The starting design is an antibody Fv that sits against the C-terminal region of its target, a putative transcriptional regulator from Clostridioides difficile. All structures and binding outcomes described here are computed rather than measured.

Target sequence: MNYNLIKVIFSLFKKKSGYTFTNFLNKVRVEKSKKYILKKNLSILDVAVLIGFNSQNYYSIIFKKFNNFTPIEYKNIYN

Starting design: VH: QVQLQESGPGLVKPSETLSLTCTVSGFLDPKYAYHWVRQAPGKGLEWLGVIVAKGSAGYNTPFTSRLTISVDTSKNQFSLKLSSVTAADTAVYYCARPEDRAFFHWGQGTLVTVSS VL: EIVLTQSPDFQSVTPKEKVTITCRASQSVDDDLHWYQQKPDQSPKLLIKHASELMSGIPSRFSGSGSGTDFTLTINSLEAEDAATYYCQQVEGLPFTFGQGTKLEIK

Here is the predicted structure of the unmutated complex.
């Protein structure tokens, strides 16, 4: 009952948005992280932890997936 | 002070590929990013895309299928290729390097005309 | 993408008068907005960065103000050499975008 309904809702979300639920959550986290990357007093590791990623490497992979730049490269666009 | 200079053919036939190179004085500094901007005659400025020294690039939405920006660090150059050009791609093309998030350094610009 | 709309598109102005050019963003860009001047056959020239920071070598008659969505470039006493096209640019996020431009002419 709850699992079947959840699967239907998740399938409709994917069909409508083009993303899995995890992919959507990661996209939101990455977008929120952009303002923190540009702060002078935060390392990329600090940003990854702040936004809720378990590691800097995973954060960098996901960031690059959505933006085509690593977090460091993104910061350097604004230098 | 960094200097930027565009080079490439001034005339390109419709449906072919427009190809330009920007030569950067000194070296391609990994602390900065390098941009292409264009301006059709009598029109406004249009941002095309950006590349970093390691080669990652980003493009303005209308150009994602036709535009490639690349880098050759051994020559201190970054390049633009725009495929399937039409008369609408006739413009002055500028390369630029921002400083403190603003486009302070610009090349002179090079006119590219798309004509049969 | 963030659309910047300048007003006016064109203005013919008497020397010594005050000129105001506006730039309105379709969503907040905080203070990540810059102003450029472009004279015929020249590259754009950065006038003001971060909405209000006047660049070195730019006459003090130029000033910028605003944040968020509404920005203003002001020329307090127009000089003949100020005849040019002016562009705002946002760099809050990719893609970077420019306003459509405002052309100033001298009467």
């Amino acid at each position: 009952m709850n699992y079947n309904l959840i699967k239907v809702i998740f399938s409709l979300f994917k069909k409508k948005s083009g993303y899995t639920f995890t992919n959507f959550l990661n996209k939101v986290r990455v977008e929120k992280s952009k303002k923190y990357i540009l702060k002078k007093n935060l390392s990329i590791l600090d940003v990854a932890v702040l936004i809720g990623f378990n590691s800097q490497n995973y954060y960098s992979i996901i960031f690059k997936k959505f933006n085509n730049f690593t977090p460091i490269e993104y910061k350097n666009i604004y230098n | 002070q960094v200097q930027l200079q565009e080079s490439g053919p001034g005339l390109v036939k419709p449906s072919e590929t427009l190809s330009l190179t920007c030569t950067v004085s000194g070296f391609l500094d990994p602390k900065y990013a390098y941009h292409w901007v264009r301006q059709a005659p009598g029109k406004g400025l249009e941002w095309l895309g950006v590349i970093v020294a390691k080669g990652s690039a980003g493009y303005n939405t209308p150009f994602t299928s036709r535009l490639t920006i690349s880098v050759d660090t051994s020559k201190n150059q970054f390049s633009l290729k725009l495929s399937s050009v039409t008369a609408a791609d006739t413009a002055v093309y500028y390369c630029a390097r921002p400083e403190d998030r603003a486009f302070f350094h610009w090349g002179q610009g090079t006119l590219v005309t798309v004509s049969s | 993408e963030i659309v910047l709309t300048q007003s006016p598109d064109f203005q013919s102005v008497t020397p010594k008068e005050k000129v105001t050019i506006t730039c309105r963003a379709s969503q907040s860009v905080d203070d990540d907005l810059h102003w450029y001047q472009q004279k015929p056959d020249q590259s754009p020239k950065l006038l003001i960065k971060h909405a209000s920071e006047l660049m070195s070598g730019i006459p003090s008659r130029f000033s910028g103000s605003g944040s968020g969505t509404d920005f203003t470039l002001t020329i307090n006493s127009l000089e003949a050499e100020d005849a040019a096209t002016y562009y705002c640019q946002q760099v809050e996020g990719l893609p970077f975008t420019f306003g459509q431009g405002t052309k100033l002419e001298i009467k």

Residues are numbered sequentially along each chain, and binder residues are marked VH or VL. In CDR-H1, the backbones of VH Pro30 and Lys31 hydrogen-bond to target Asn76 and Asn79, respectively, and VH Tyr32 rests against the latter. In CDR-H2, VH Val52 lies against target Phe69 and Glu73, VH Ser56 touches the same ring while hydrogen-bonding to target Lys64 and Glu73, and the VH Ala57 backbone bonds to target Asn68. VH Ala33, VH Val50, VL Leu94 and VL Phe96 gather around target Ile77. Target Tyr78 meets VL Phe96 and VH Arg101, sharing a main-chain hydrogen bond with the arginine.

## Step 1: VL G93A

In essence, VL G93A leaves predicted binding where it was. This CDR-L3 position only grazes target Tyr78, with or without the added methyl group, and the starting design remains the running best.

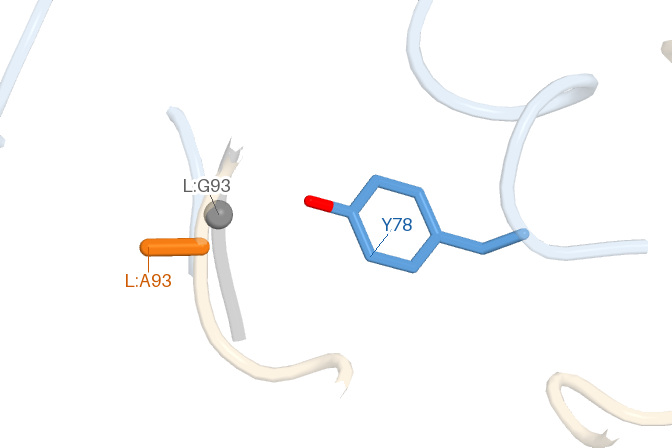
VL G93A beside target Tyr78, with the old side chain in gray, the new one in orange and the target residue in blue. The close-ups each come from a single predicted structure, whose polar contacts are dashed; only those that persist from model to model count as bonds in the text.

## Step 2: VH K54S

The VH K54S variant's predicted engagement with the target intensifies. The CDR-H2 lysine hardly reaches target Glu73 despite their opposite charges, whereas serine hydrogen-bonds to it. A short hydroxyl side chain appears better placed for this carboxylate than a long, flexible amine. The swap is carried forward.

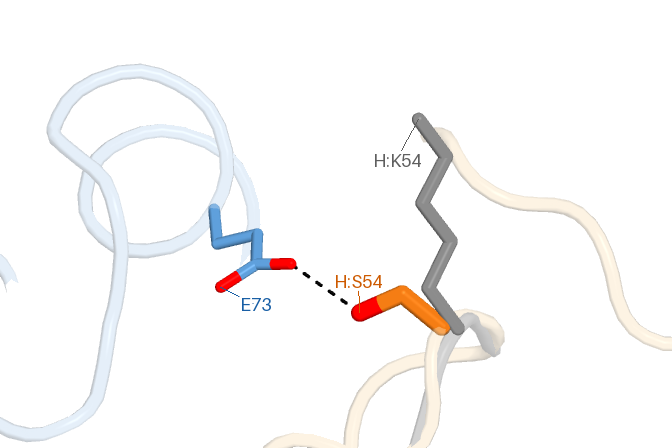
VH K54S beside target Glu73.

## Step 3: VH G58I

VH G58I merits a look because it is predicted to impair binding. The CDR-H2 glycine brushes target Phe69, but the isoleucine variant cannot be placed reliably on the target. The loop may need glycine's small size or backbone freedom, although no contacts are available to confirm this. Glycine stays.

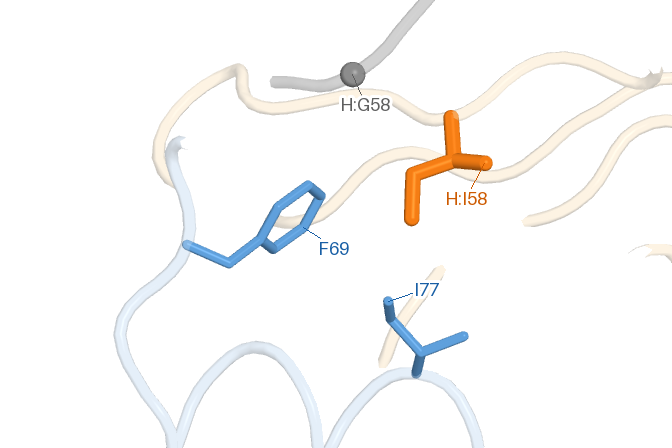
VH G58I with target Phe69 and Ile77.

## Step 4: VH P30S

The VH P30S form is expected to grip the target about as tightly as the running best. Both residues hydrogen-bond to target Asn76 through the backbone, which probably explains why the proline ring is dispensable. The swap is not retained.

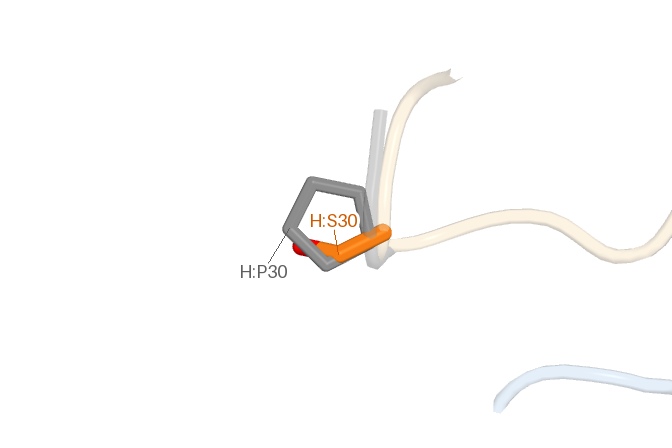
VH P30S, with no target residue near enough to be drawn.

## Step 5: VH A33N and S56M

Together, VH A33N and S56M push predicted binding sharply downward. No dependable model of the complex emerges, so only the old contacts offer clues. Asparagine puts a larger, polar group where alanine met hydrophobic target Ile77, and methionine lacks the hydroxyl that bonded to target Lys64 and Glu73. Either could be responsible, and both are dropped.

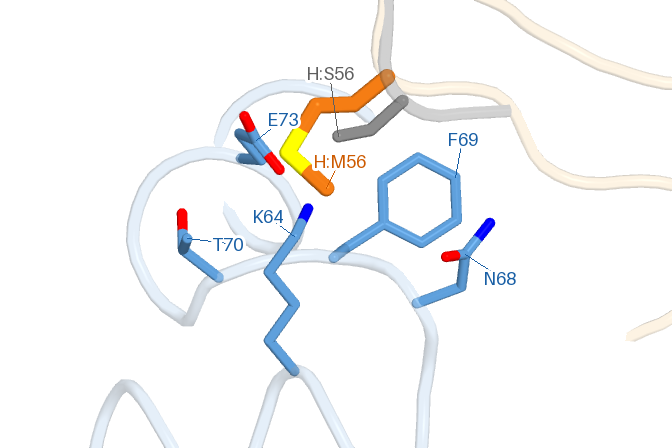
VH S56M, with the variant laid onto the earlier design's pose, among target Lys64, Asn68, Phe69, Thr70 and Glu73.

## Step 6: VH A33G

The VH A33G variant's modelled engagement with the target strengthens. Alanine's packing against target Ile77 gives way to a main-chain hydrogen bond between glycine and target Asn76. Elsewhere, VH Ser56 gains a bond to the target Asn68 backbone and the VL Leu94 backbone gains one to target Tyr78, while VL Phe96 leaves target Ile77. Removing the methyl group plausibly lets CDR-H1 settle closer to the target helix. The swap joins VH K54S in the running best.

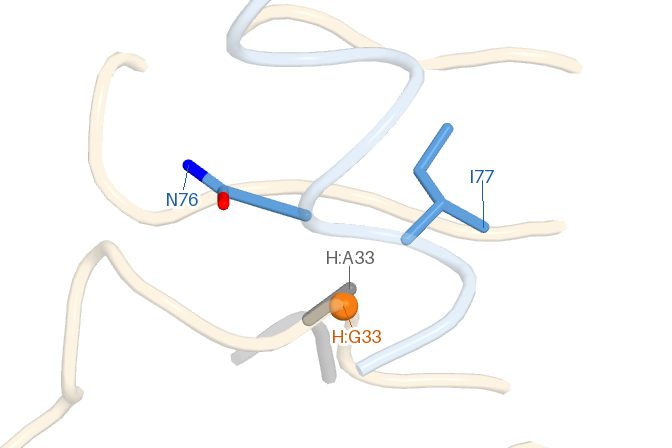
VH A33G with target Asn76 and Ile77.

## Step 7: VH G58Q

VH G58Q deserves attention because it weakens computed binding. Where glycine only skimmed target Phe69, glutamine packs against the ring and hydrogen-bonds to the target Asn67 backbone, and VH Val50 also reaches the ring. However, the bond between VH Gly33 and target Asn76 disappears. As isoleucine also fares worse, bulk here may disturb how the binder sits. The swap is discarded.

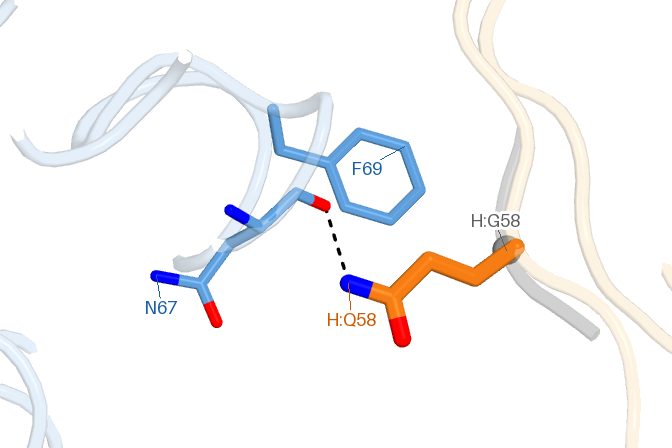
VH G58Q with target Asn67 and Phe69.

## Step 8: VL E92Y

The VL E92Y form is predicted to hold the target about as firmly as the running best. The CDR-L3 glutamate lightly touches target Leu38 and Tyr78, and tyrosine is similarly marginal against target Lys35 and Tyr78. The ring seems to find little to pack against, and it is not adopted.

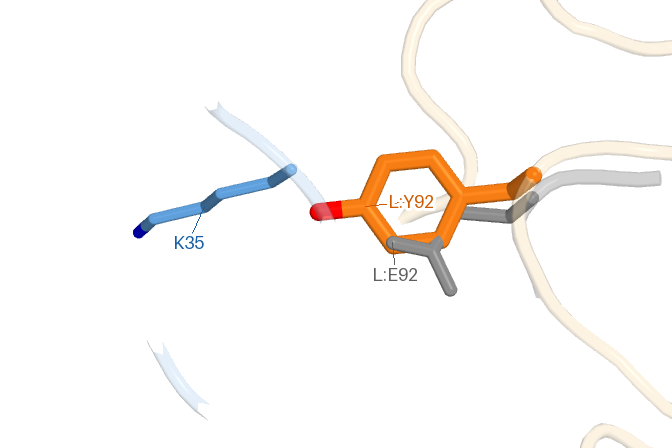
VL E92Y near target Lys35.

## Step 9: VL E92N

In effect, VL E92N moves predicted binding neither up nor down. Asparagine keeps only the glancing contact with target Tyr78. Acidic, aromatic and amide side chains fare alike here, suggesting a tolerant position at the rim. The running best is unchanged.

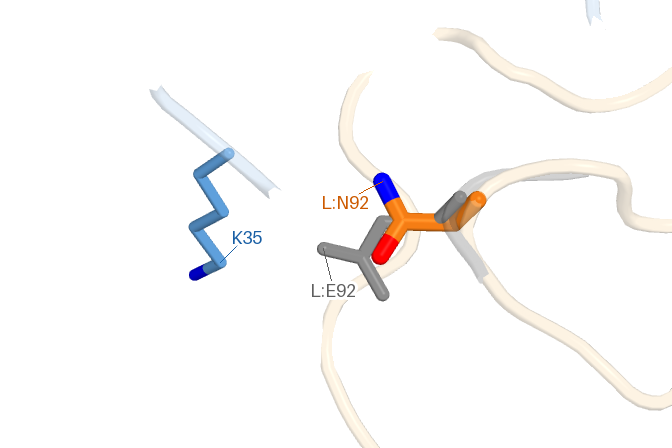
VL E92N near target Lys35.

## Step 10: VH S56T and VL F96V

With VH S56T and VL F96V, predicted engagement with the target fades. Threonine still bonds to target Glu73 and lies against target Asn68 and Phe69, but loses serine's bonds to target Lys64 and the Asn68 backbone. Valine, like phenylalanine, meets target Tyr78, although the VL Leu94 backbone bond to that residue is lost.

VH His35 and Pro98 now pack against target Tyr78, and the histidine bonds to the target Ile77 backbone, apparently without compensating. The decline cannot be assigned to either swap alone, and neither is kept.

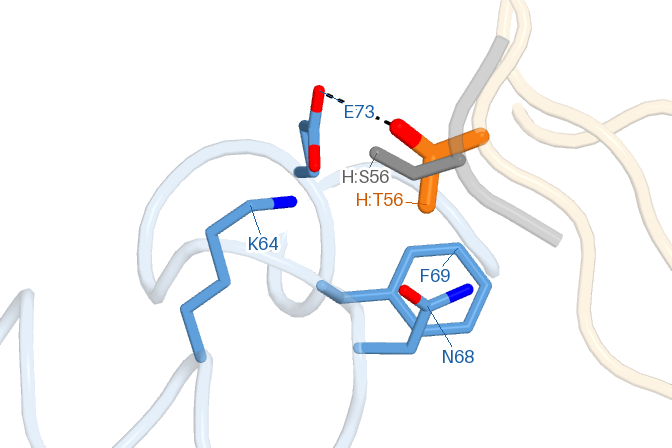
VH S56T among target Lys64, Asn68, Phe69 and Glu73.

## Step 11: VH A57S

VH A57S is of interest because it leaves modelled binding essentially unmoved. The backbone hydrogen bond to target Asn68 persists, and the added hydroxyl picks up no target partner. Alanine stays.

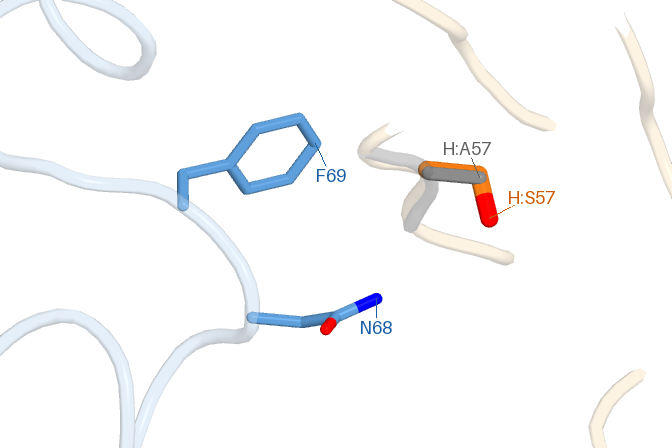
VH A57S with target Asn68 and Phe69.

## Step 12: VH K31N and S56G

The form carrying VH K31N and S56G is expected to grip the target less tightly. Asparagine preserves the backbone bond to target Asn79. Glycine gives up serine's bonds to target Lys64, Glu73 and the Asn68 backbone, and only skims target Asn68 and Phe69. The contacts point toward VH position 56, though this pair alone cannot separate the swaps. Neither is carried forward.

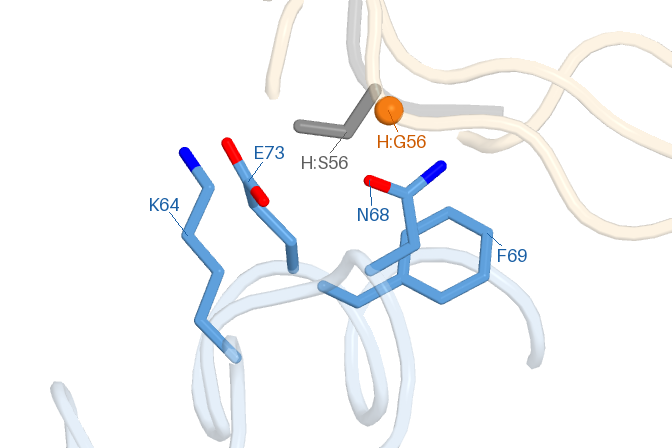
VH S56G among target Lys64, Asn68, Phe69 and Glu73.

## Step 13: VH R101L and VL F96Y

In combination, VH R101L and VL F96Y drive predicted binding far downward. Both original residues lie against target Tyr78, and the CDR-H3 arginine also bonds to it backbone to backbone. The variant has no trustworthy pose, so it is unclear whether losing arginine's long, charged side chain or adding a hydroxyl to the ring matters more. Both swaps are dropped.

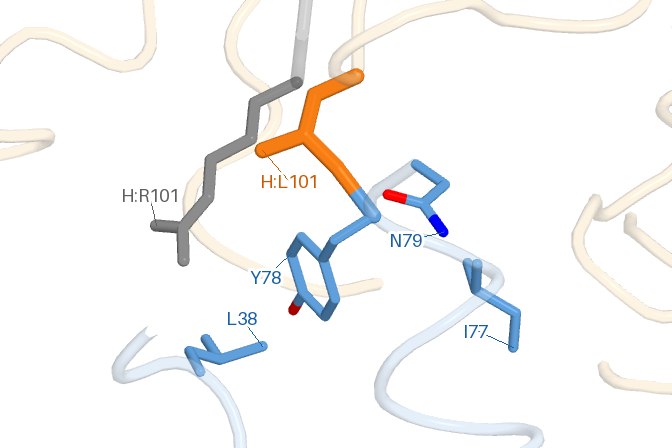
VH R101L with target Leu38, Ile77, Tyr78 and Asn79.

## Step 14: VH K31N

The VH K31N variant's computed engagement with the target remains steady. Its backbone bond to target Asn79 survives, and VH Ser56 loses its bond to the target Asn68 backbone at no evident cost. This implicates VH S56G in the decline at step 12. The running best stands.

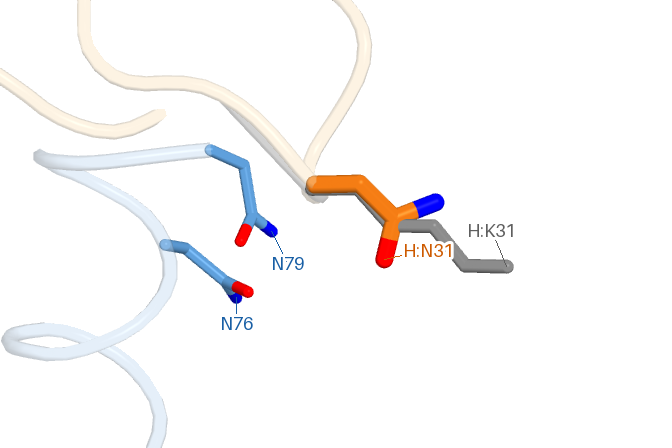
VH K31N with target Asn76 and Asn79.

## Step 15: VH S56N and P98L

The pairing of VH S56N and P98L is worth a look because it improves predicted binding. Asparagine keeps the packing against target Phe69 and the bond to target Glu73, while giving up those to target Lys64 and the Asn68 backbone. In CDR-H3, proline scarcely reached target Ile77 and Asn79, whereas leucine lies against target Tyr78. Added hydrophobic cover for that ring may help, but neither swap is tested alone. Both enter the running best.

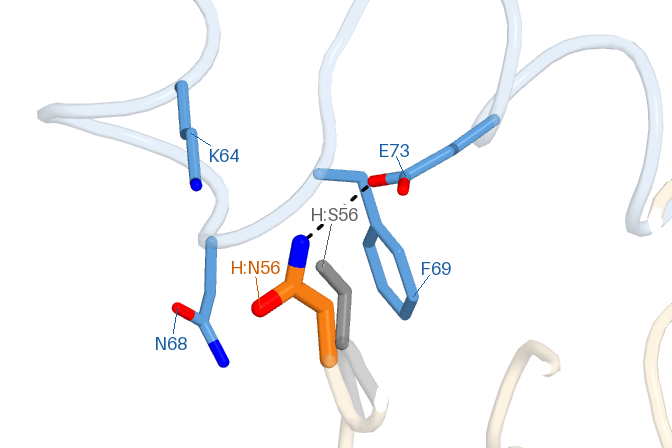
VH S56N among target Lys64, Asn68, Phe69 and Glu73.

## Step 16: VL F96R

The VL F96R form is predicted to grip the target much less tightly. Arginine still packs against target Tyr78 and adds a bond to the target Ile77 backbone, while VH Val50 gains contact with target Phe69. These contacts do not explain the loss, which may reflect the cost of burying a charge among nonpolar groups. Phenylalanine stays.

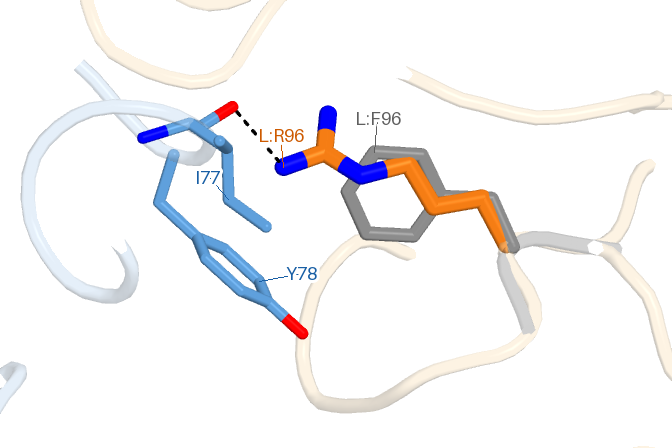
VL F96R with target Ile77 and Tyr78.

## The final design

The best design overall comes from step 15 and carries VH A33G, K54S, S56N and P98L. Its predicted binding is far better than that of the start, and its interface is modelled with moderate confidence.

Final design: VH: QVQLQESGPGLVKPSETLSLTCTVSGFLDPKYGYHWVRQAPGKGLEWLGVIVASGNAGYNTPFTSRLTISVDTSKNQFSLKLSSVTAADTAVYYCARLEDRAFFHWGQGTLVTVSS VL: EIVLTQSPDFQSVTPKEKVTITCRASQSVDDDLHWYQQKPDQSPKLLIKHASELMSGIPSRFSGSGSGTDFTLTINSLEAEDAATYYCQQVEGLPFTFGQGTKLEIK

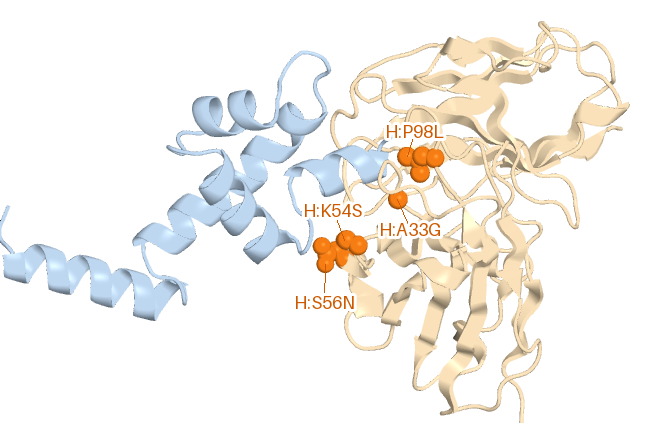
The whole final complex, with the target in pale blue, the binder in pale orange and side chains that differ from the start as orange spheres.

## What the target wants

The predictions favor nonpolar packing around target Ile77 and Tyr78. VH Val50 covers the isoleucine, while VH Leu98, VL Leu94 and VL Phe96 surround the tyrosine together with VH Arg101, which also bonds to its backbone and reaches target Leu38. Near target Glu73, they favor short hydrogen-bonding side chains at VH 54 and 56, with VH Val52 and Asn56 against target Phe69. Glycine is preferred at VH 58 and at VH 33, where it joins VH 30 and 31 in backbone bonding along target Asn76 and Asn79.

VH 30, 31 and 57 and VL 92 and 93 tolerate the swaps tried. The predictions disfavor bulk at VH 58, arginine at VL 96 and, by inference, loss of the side chain at VH 56. They also disfavor VH A33N with S56M, VH S56T with VL F96V, and VH R101L with VL F96Y, though only as pairs.